The site on this YCII-related domain-containing protein from Xanthomonas poses a problem of mixed chemistry. Its helices set leucines and alanines among glutamines and an arginine, and a nearby loop places aspartates close to a methionine. A binder has to cover the nonpolar patches without leaving polar groups buried and unpaired.

Target sequence: MVYIITLTYRVAAQALSVHLQAHQQWLRAQLDAGLFLAAGPSDDGMGGIVLAHTTDRTALERAVAADPFVVHQLVDVSVQGFTPVVRAEGFLNG

Starting antibody Fv: VH: QVQLQESGPGLVKPSQTLSLTCSFSGFSLTNRYGGVGWIRQPSGKGLEWLAHIDDDDDKFYNPSLKSRLTISKDTSKNQVSLKITSVTAADTAVYFCARLRGVPPRFDSWGQGTLVTVSS VL: DIQMTQSTSSLSASVGDRVTITCRASQSVDNQLNWYQQKPGKAVKLLIYWAWFLQSGVPSRFSGSGSGTDYTLTISSLQQEDFATYFCQQLSRSSSTFGQGTKLEIK

The two are predicted to dock like this:
Amino acid sequence: MVYIITLTYRVAAQALSVHLQAHQQWLRAQLDAGLFLAAGPSDDGMGGIVLAHTTDRTALERAVAADPFVVHQLVDVSVQGFTPVVRAEGFLNG
Amino acid sequence: QVQLQESGPGLVKPSQTLSLTCSFSGFSLTNRYGGVGWIRQPSGKGLEWLAHIDDDDDKFYNPSLKSRLTISKDTSKNQVSLKITSVTAADTAVYFCARLRGVPPRFDSWGQGTLVTVSS
Amino acid sequence: DIQMTQSTSSLSASVGDRVTITCRASQSVDNQLNWYQQKPGKAVKLLIYWAWFLQSGVPSRFSGSGSGTDYTLTISSLQQEDFATYFCQQLSRSSSTFGQGTKLEIK
């Protein structure tokens, strides 16, 4: 299952800045573990989007809950899953 | 698309005040986590940050120049202005404005710059 | 207050080479470090922000790394269009300092 995780900022930029380094380290760890496929800021500047792939939604939710932005209540979180029944060649399975 | 354009006098005499305007489109200063900054580059030299202003009207200045700088915004006109008082030849440079994204901080879109020469 | 030093002012390399450009901060900047490209006659372009995030529309041959005081921009396979001057920048919410720049000359 592929998941779209949307993080929406709730607080002023200064409060987010305090946790940006830890947030970036969390992103790196989840990319290196293979849970996250991609991540980036949303175009409107109001948050970030993460693309993830896993068979274990509970493990995904624990990883998302460990985000310093989530731990410190700096963002609203939305998680939506889908099965990629149509996909480009090489996506996930080469 | 985001576009920024600097306008200024081209030539300013020493001791006068240099006034610059950044006009932009494709974003608004009412958008949260944003802003506009000013950077300059003397000929053959590196980039020097001057000031930036955010959506909360918080203003931040290069400490070495702070006493001579004033940044302001006109949200309804999509403009940000910079004034530099008591100019000297050292203020001769290309002046850029750029969009500030606040989380994480970065200047992600720049104008082409405008040359200001301080000369008698 | 924070000084950013790019110890190499000019660097020559060939198309296809792996190139690294370094930047050192006078104190830890906690990944508050951006990389920009400047070409004559072109607008300044953001490449990398917060040490290693790739800016939208920037080719994946560009990458950033480092932490604390020592940061690196890498071009994994140099292209003809990568001839430019590269600046690092410390940028926090309230202050900023640029490095002096590194001019990349393609042989």

Binder residues are marked VH or VL, and numbering runs sequentially along each chain rather than by an antibody scheme. Each step mutates the parent, meaning the best design so far. Every structure and outcome here is a computer model's view of the interface, and none comes from a laboratory.

## Step 1: VL R93Y

Is the VL R93Y variant a stronger binder than the starting design?

Prediction: Yes, much stronger. The arginine in CDR-L3 rests against target Q14. Tyrosine keeps that contact and adds a hydrogen bond, suggesting that a ring with a hydroxyl suits this glutamine. Elsewhere, VL W50 gains contact with target H23, while VL F53 eases away from target Q24. The mutation is carried forward.

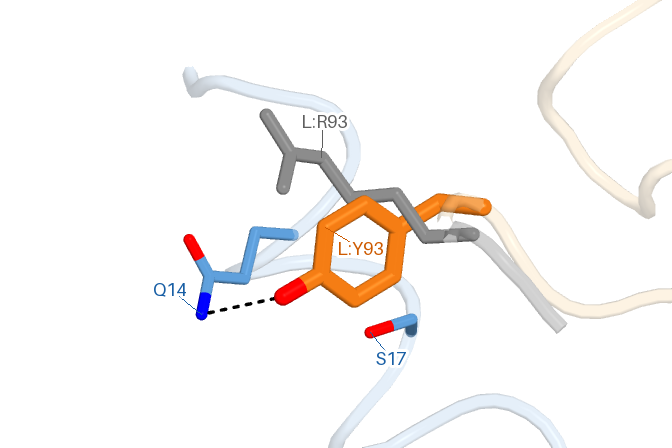
VL R93Y beside target Q14 and S17, with the old side chain in gray, the new one in orange and target residues in blue. In every panel, a dashed line is a polar contact in that particular model; some don't hold up in repeat predictions, and the text doesn't count them.

## Step 2: VL Q32L

How would binding shift if the parent took on VL Q32L?

Prediction: It would probably strengthen. The CDR-L1 glutamine only grazes target S17 and L20, and leucine grazes L20 alone. VL Y49 also loosens against target P41. These contacts do not explain the gain, though a nonpolar side chain may be a better neighbor for the target's leucine. The mutation joins the parent.

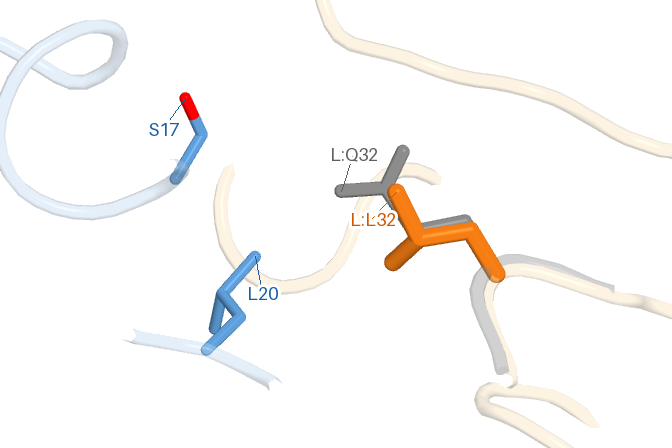
VL Q32L with target S17 and L20.

## Step 3: VL W52H

Would the VL W52H variant bind better or worse than the parent?

Prediction: Far worse. The CDR-L2 tryptophan lies across target Q24, R28 and L31, along one face of a helix. With histidine, the model cannot place the binder reliably. The smaller, more polar ring probably cannot cover that stretch, and tryptophan stays.

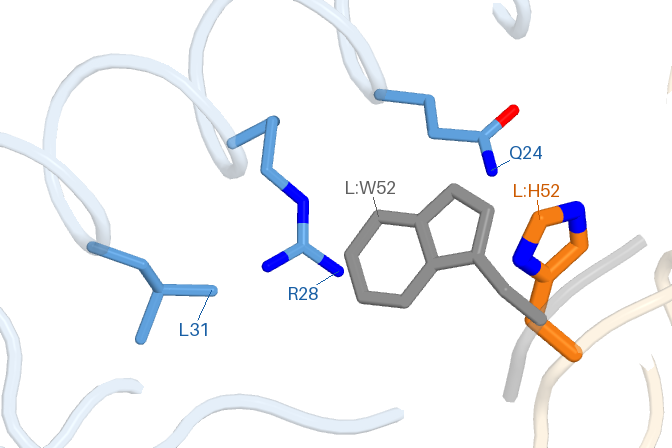
VL W52H with target Q24, R28 and L31.

## Step 4: VH V103E

Does VH V103E make a stronger binder than the parent?

Prediction: No, much weaker. The CDR-H3 valine nestles against target Y9, A13 and L16, whereas the glutamate variant has no dependable bound arrangement. Burying a charge in this largely nonpolar patch is the likely cost. Valine is retained.

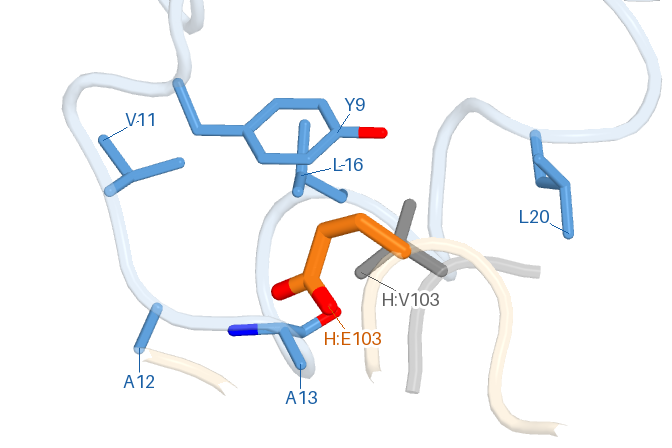
VH V103E with target Y9, A13, L16 and their neighbors.

## Step 5: VH R101S

What would happen to binding with VH R101S?

Prediction: It would likely weaken. The CDR-H3 arginine forms a hydrogen bond to the backbone of target D43. Serine makes no lasting contact, presumably because it is too short to reach that loop. The parent keeps arginine.

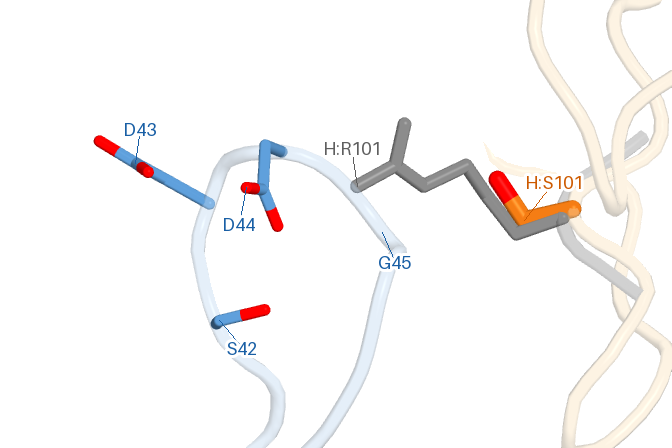
VH R101S with target S42, D43, D44 and G45.

## Step 6: VH R101P

Would VH R101P bind the target better or worse than the parent?

Prediction: Much worse. Proline cannot donate the hydrogen bond that arginine gives to target D43, and the binder's placement becomes uncertain. Serine also loses that bond at a smaller cost, so proline may distort CDR-H3 as well. The mutation is dropped.

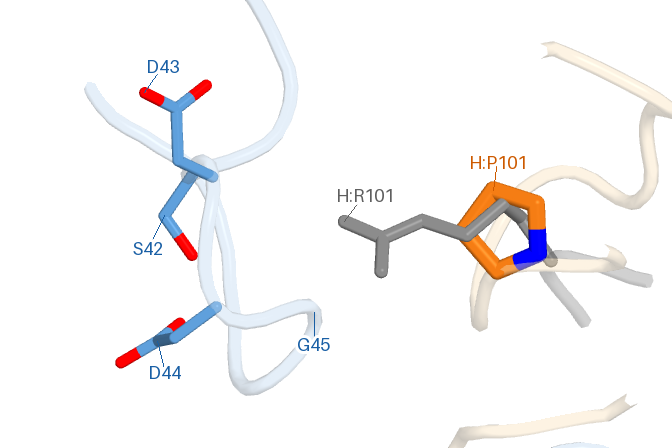
VH R101P beside target residues S42 to G45.

## Step 7: VL L32T

Is the VL L32T variant a stronger binder than the parent?

Prediction: No, far weaker. Threonine gives up leucine's light touch on target L20. VL Y93 also loses a contact it has in the parent with target A13, although VL Y49 settles against target P41. So large an effect from so marginal a position hints that leucine supports the surrounding loops better than a polar residue can. Leucine stays.

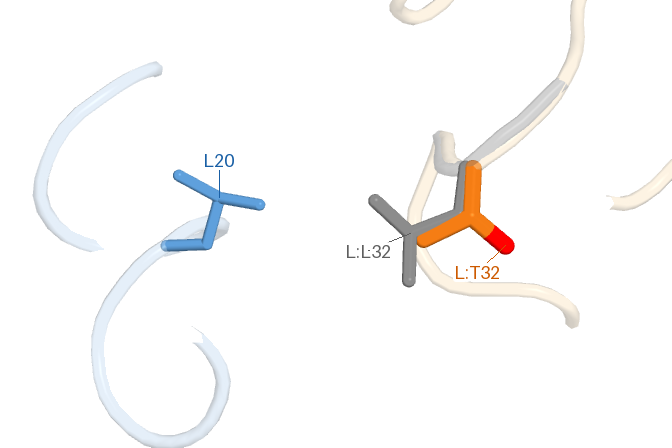
VL L32T with target L20.

## Step 8: VL W52D

How would binding shift if the parent took on VL W52D?

Prediction: It would likely weaken sharply. A short, charged side chain replaces the ring that spans target Q24, R28 and L31, and no trustworthy complex emerges. Aspartate could in principle pair with the target's arginine, but broad coverage appears to matter more. The parent is unchanged.

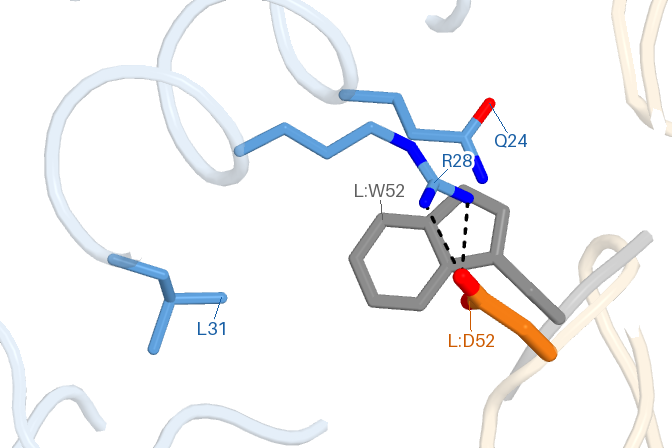
VL W52D with target Q24, R28 and L31.

## Step 9: VH R106K

Would the VH R106K variant bind better or worse than the parent?

Prediction: Far worse. The CDR-H3 arginine just brushes target P41, and lysine has no consistent contact. VH V103 and VH P104 gain contact with target L20, while VH Y33 loses target L16. Since the charge is preserved, arginine's shape or hydrogen bonding may be what positions the loop. Arginine remains.

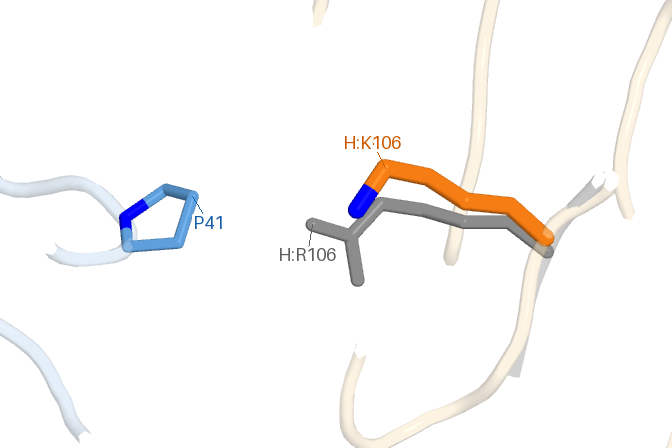
VH R106K with target P41.

## Step 10: VL W52P

Does VL W52P give a stronger binder than the parent?

Prediction: No, much weaker. The model finds no convincing fit once the tryptophan against target Q24, R28 and L31 is gone. Proline may strain CDR-L2, but losing the large ring is the explanation that also fits histidine and aspartate. The mutation is set aside.

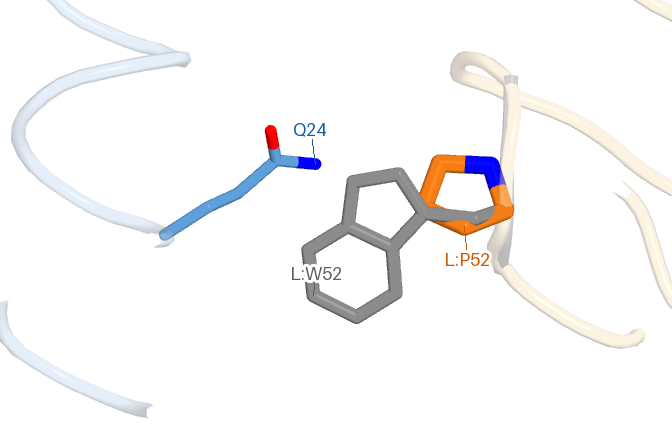
VL W52P near target Q24, with the old binder laid onto the new pose.

## Step 11: VL Y49L

How would binding respond to VL Y49L?

Prediction: It would likely weaken a great deal. Either residue at this framework position only skims target P41. Elsewhere, VH V103 gains a backbone hydrogen bond to target Y9, VL W50 meets target L27 and VL F53 meets target P41, while VL Y93 loses target A13. These shifts do not readily account for the drop. Tyrosine is kept.

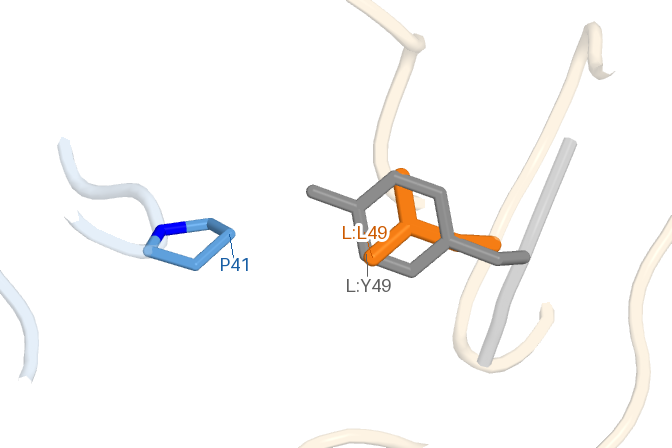
VL Y49L with target P41.

## Step 12: VL V29I

Would the VL V29I variant bind better or worse than the parent?

Prediction: Neither; about the same. This CDR-L1 position makes no sustained contact with the target before or after, and the loop seems to accommodate the extra carbon. The parent keeps valine.

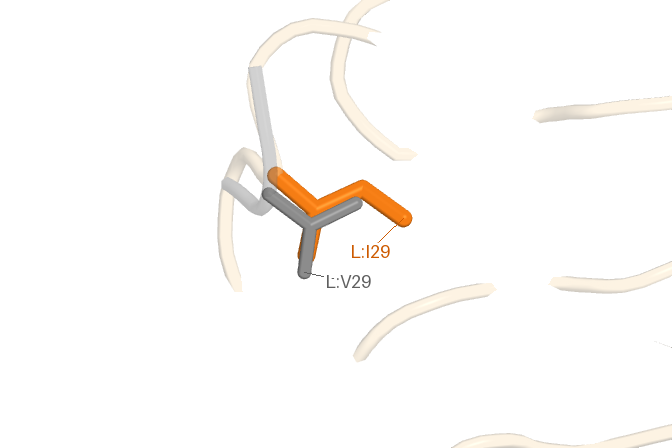
VL V29I, with no target residue close enough to be drawn.

## Step 13: VH G102Q

Is the VH G102Q variant a stronger binder than the parent?

Prediction: Yes, stronger. Glycine at this CDR-H3 position has no stable contact, whereas glutamine reaches target A13 and lies against it. The side chain probably helps by extending the surface covered next to VH V103. The mutation is carried forward.

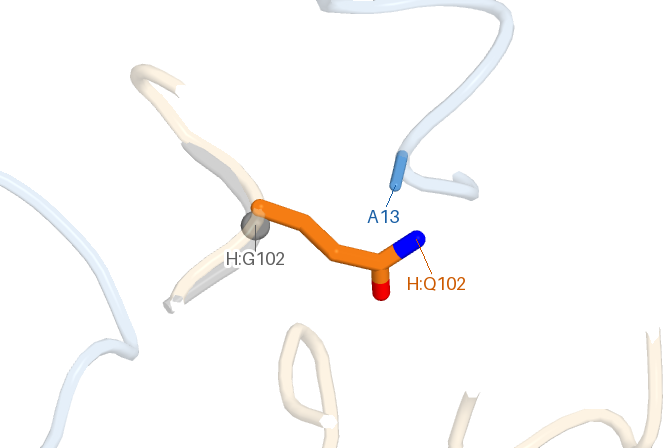
VH G102Q with target A13.

## Step 14: VL W50P

How would binding shift if the parent took on VL W50P?

Prediction: It would probably weaken greatly. The CDR-L2 tryptophan presses against target L20, H23 and Q24, and proline preserves only the backbone hydrogen bond to Q24. VL D30 loses its hydrogen bond to target Q21, and VL N31 trades its bond and packing with target Q24 for contact with Q21. VL F53 gains contact with target Q24, apparently too little to replace the missing ring. Tryptophan stays.

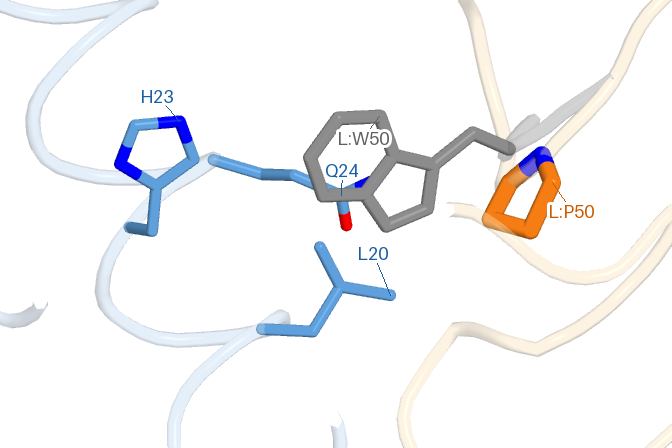
VL W50P with target L20, H23 and Q24.

## Step 15: VL F53Y

Would VL F53Y bind the target better or worse than the parent?

Prediction: Worse. The CDR-L2 phenylalanine sits against target L27, while tyrosine makes only glancing contact with target Q24 and L27. The added hydroxyl may keep the ring from settling on the leucine. Phenylalanine is retained.

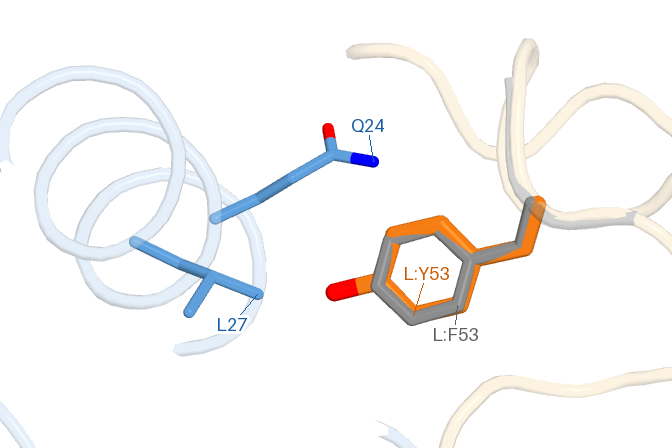
VL F53Y with target Q24 and L27.

## Step 16: VL D30G

Is the VL D30G variant a stronger binder than the parent?

Prediction: No, roughly equivalent. The CDR-L1 aspartate leans on target Q21 and forms a hydrogen bond with it, while glycine scarcely reaches it. The bond may be worth little because water can satisfy the same groups. The parent keeps aspartate.

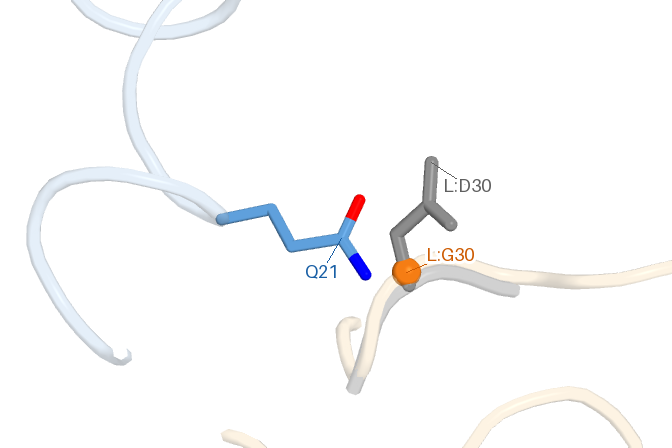
VL D30G with target Q21.

## Which design comes out best?

The best design combines VL R93Y, VL Q32L and VH G102Q. It is predicted to bind far better than the starting design, and its interface is modelled with confidence.

Final sequence: VH: QVQLQESGPGLVKPSQTLSLTCSFSGFSLTNRYGGVGWIRQPSGKGLEWLAHIDDDDDKFYNPSLKSRLTISKDTSKNQVSLKITSVTAADTAVYFCARLRQVPPRFDSWGQGTLVTVSS VL: DIQMTQSTSSLSASVGDRVTITCRASQSVDNLLNWYQQKPGKAVKLLIYWAWFLQSGVPSRFSGSGSGTDYTLTISSLQQEDFATYFCQQLSYSSSTFGQGTKLEIK

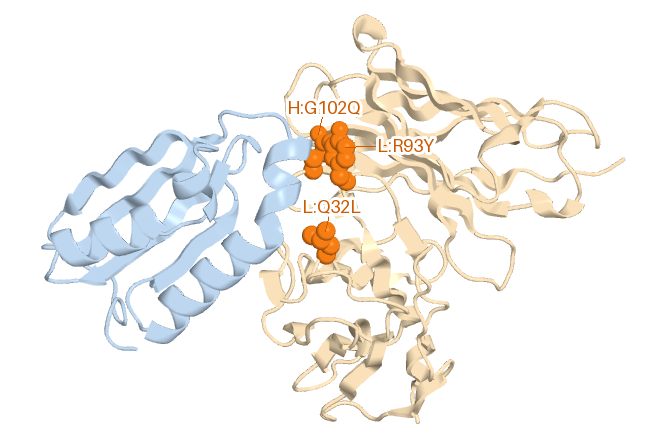
The whole final complex, with the target in pale blue, the binder in pale orange and the side chains that differ from the start as orange spheres.

## What does this target want from a binder?

The predictions favor large aromatic side chains along the target helix from L20 to L31: tryptophan at VL 50 and VL 52, and phenylalanine at VL 53. They also favor tyrosine at VL 93 against target A13 and Q14, and nonpolar leucine at VL 32 near target L20.

On the VH side, the preferred arrangement has valine at 103 on the patch around target Y9 and L16, glutamine at 102 against target A13, and arginine at 101 reaching the backbone of target D43. VH Y33 and VH R32 also line the modelled interface, both touching target M46, but no step tests them.

The predictions argue against shrinking the CDR-L2 tryptophans, placing an acid at VH 103, or putting proline at VH 101, VL 50 or VL 52. They also favor keeping VH R106 and VL Y49, where substitutions are costly despite faint contact with the target. VL 29 and VL 30 appear more forgiving, at least toward the mutations tried.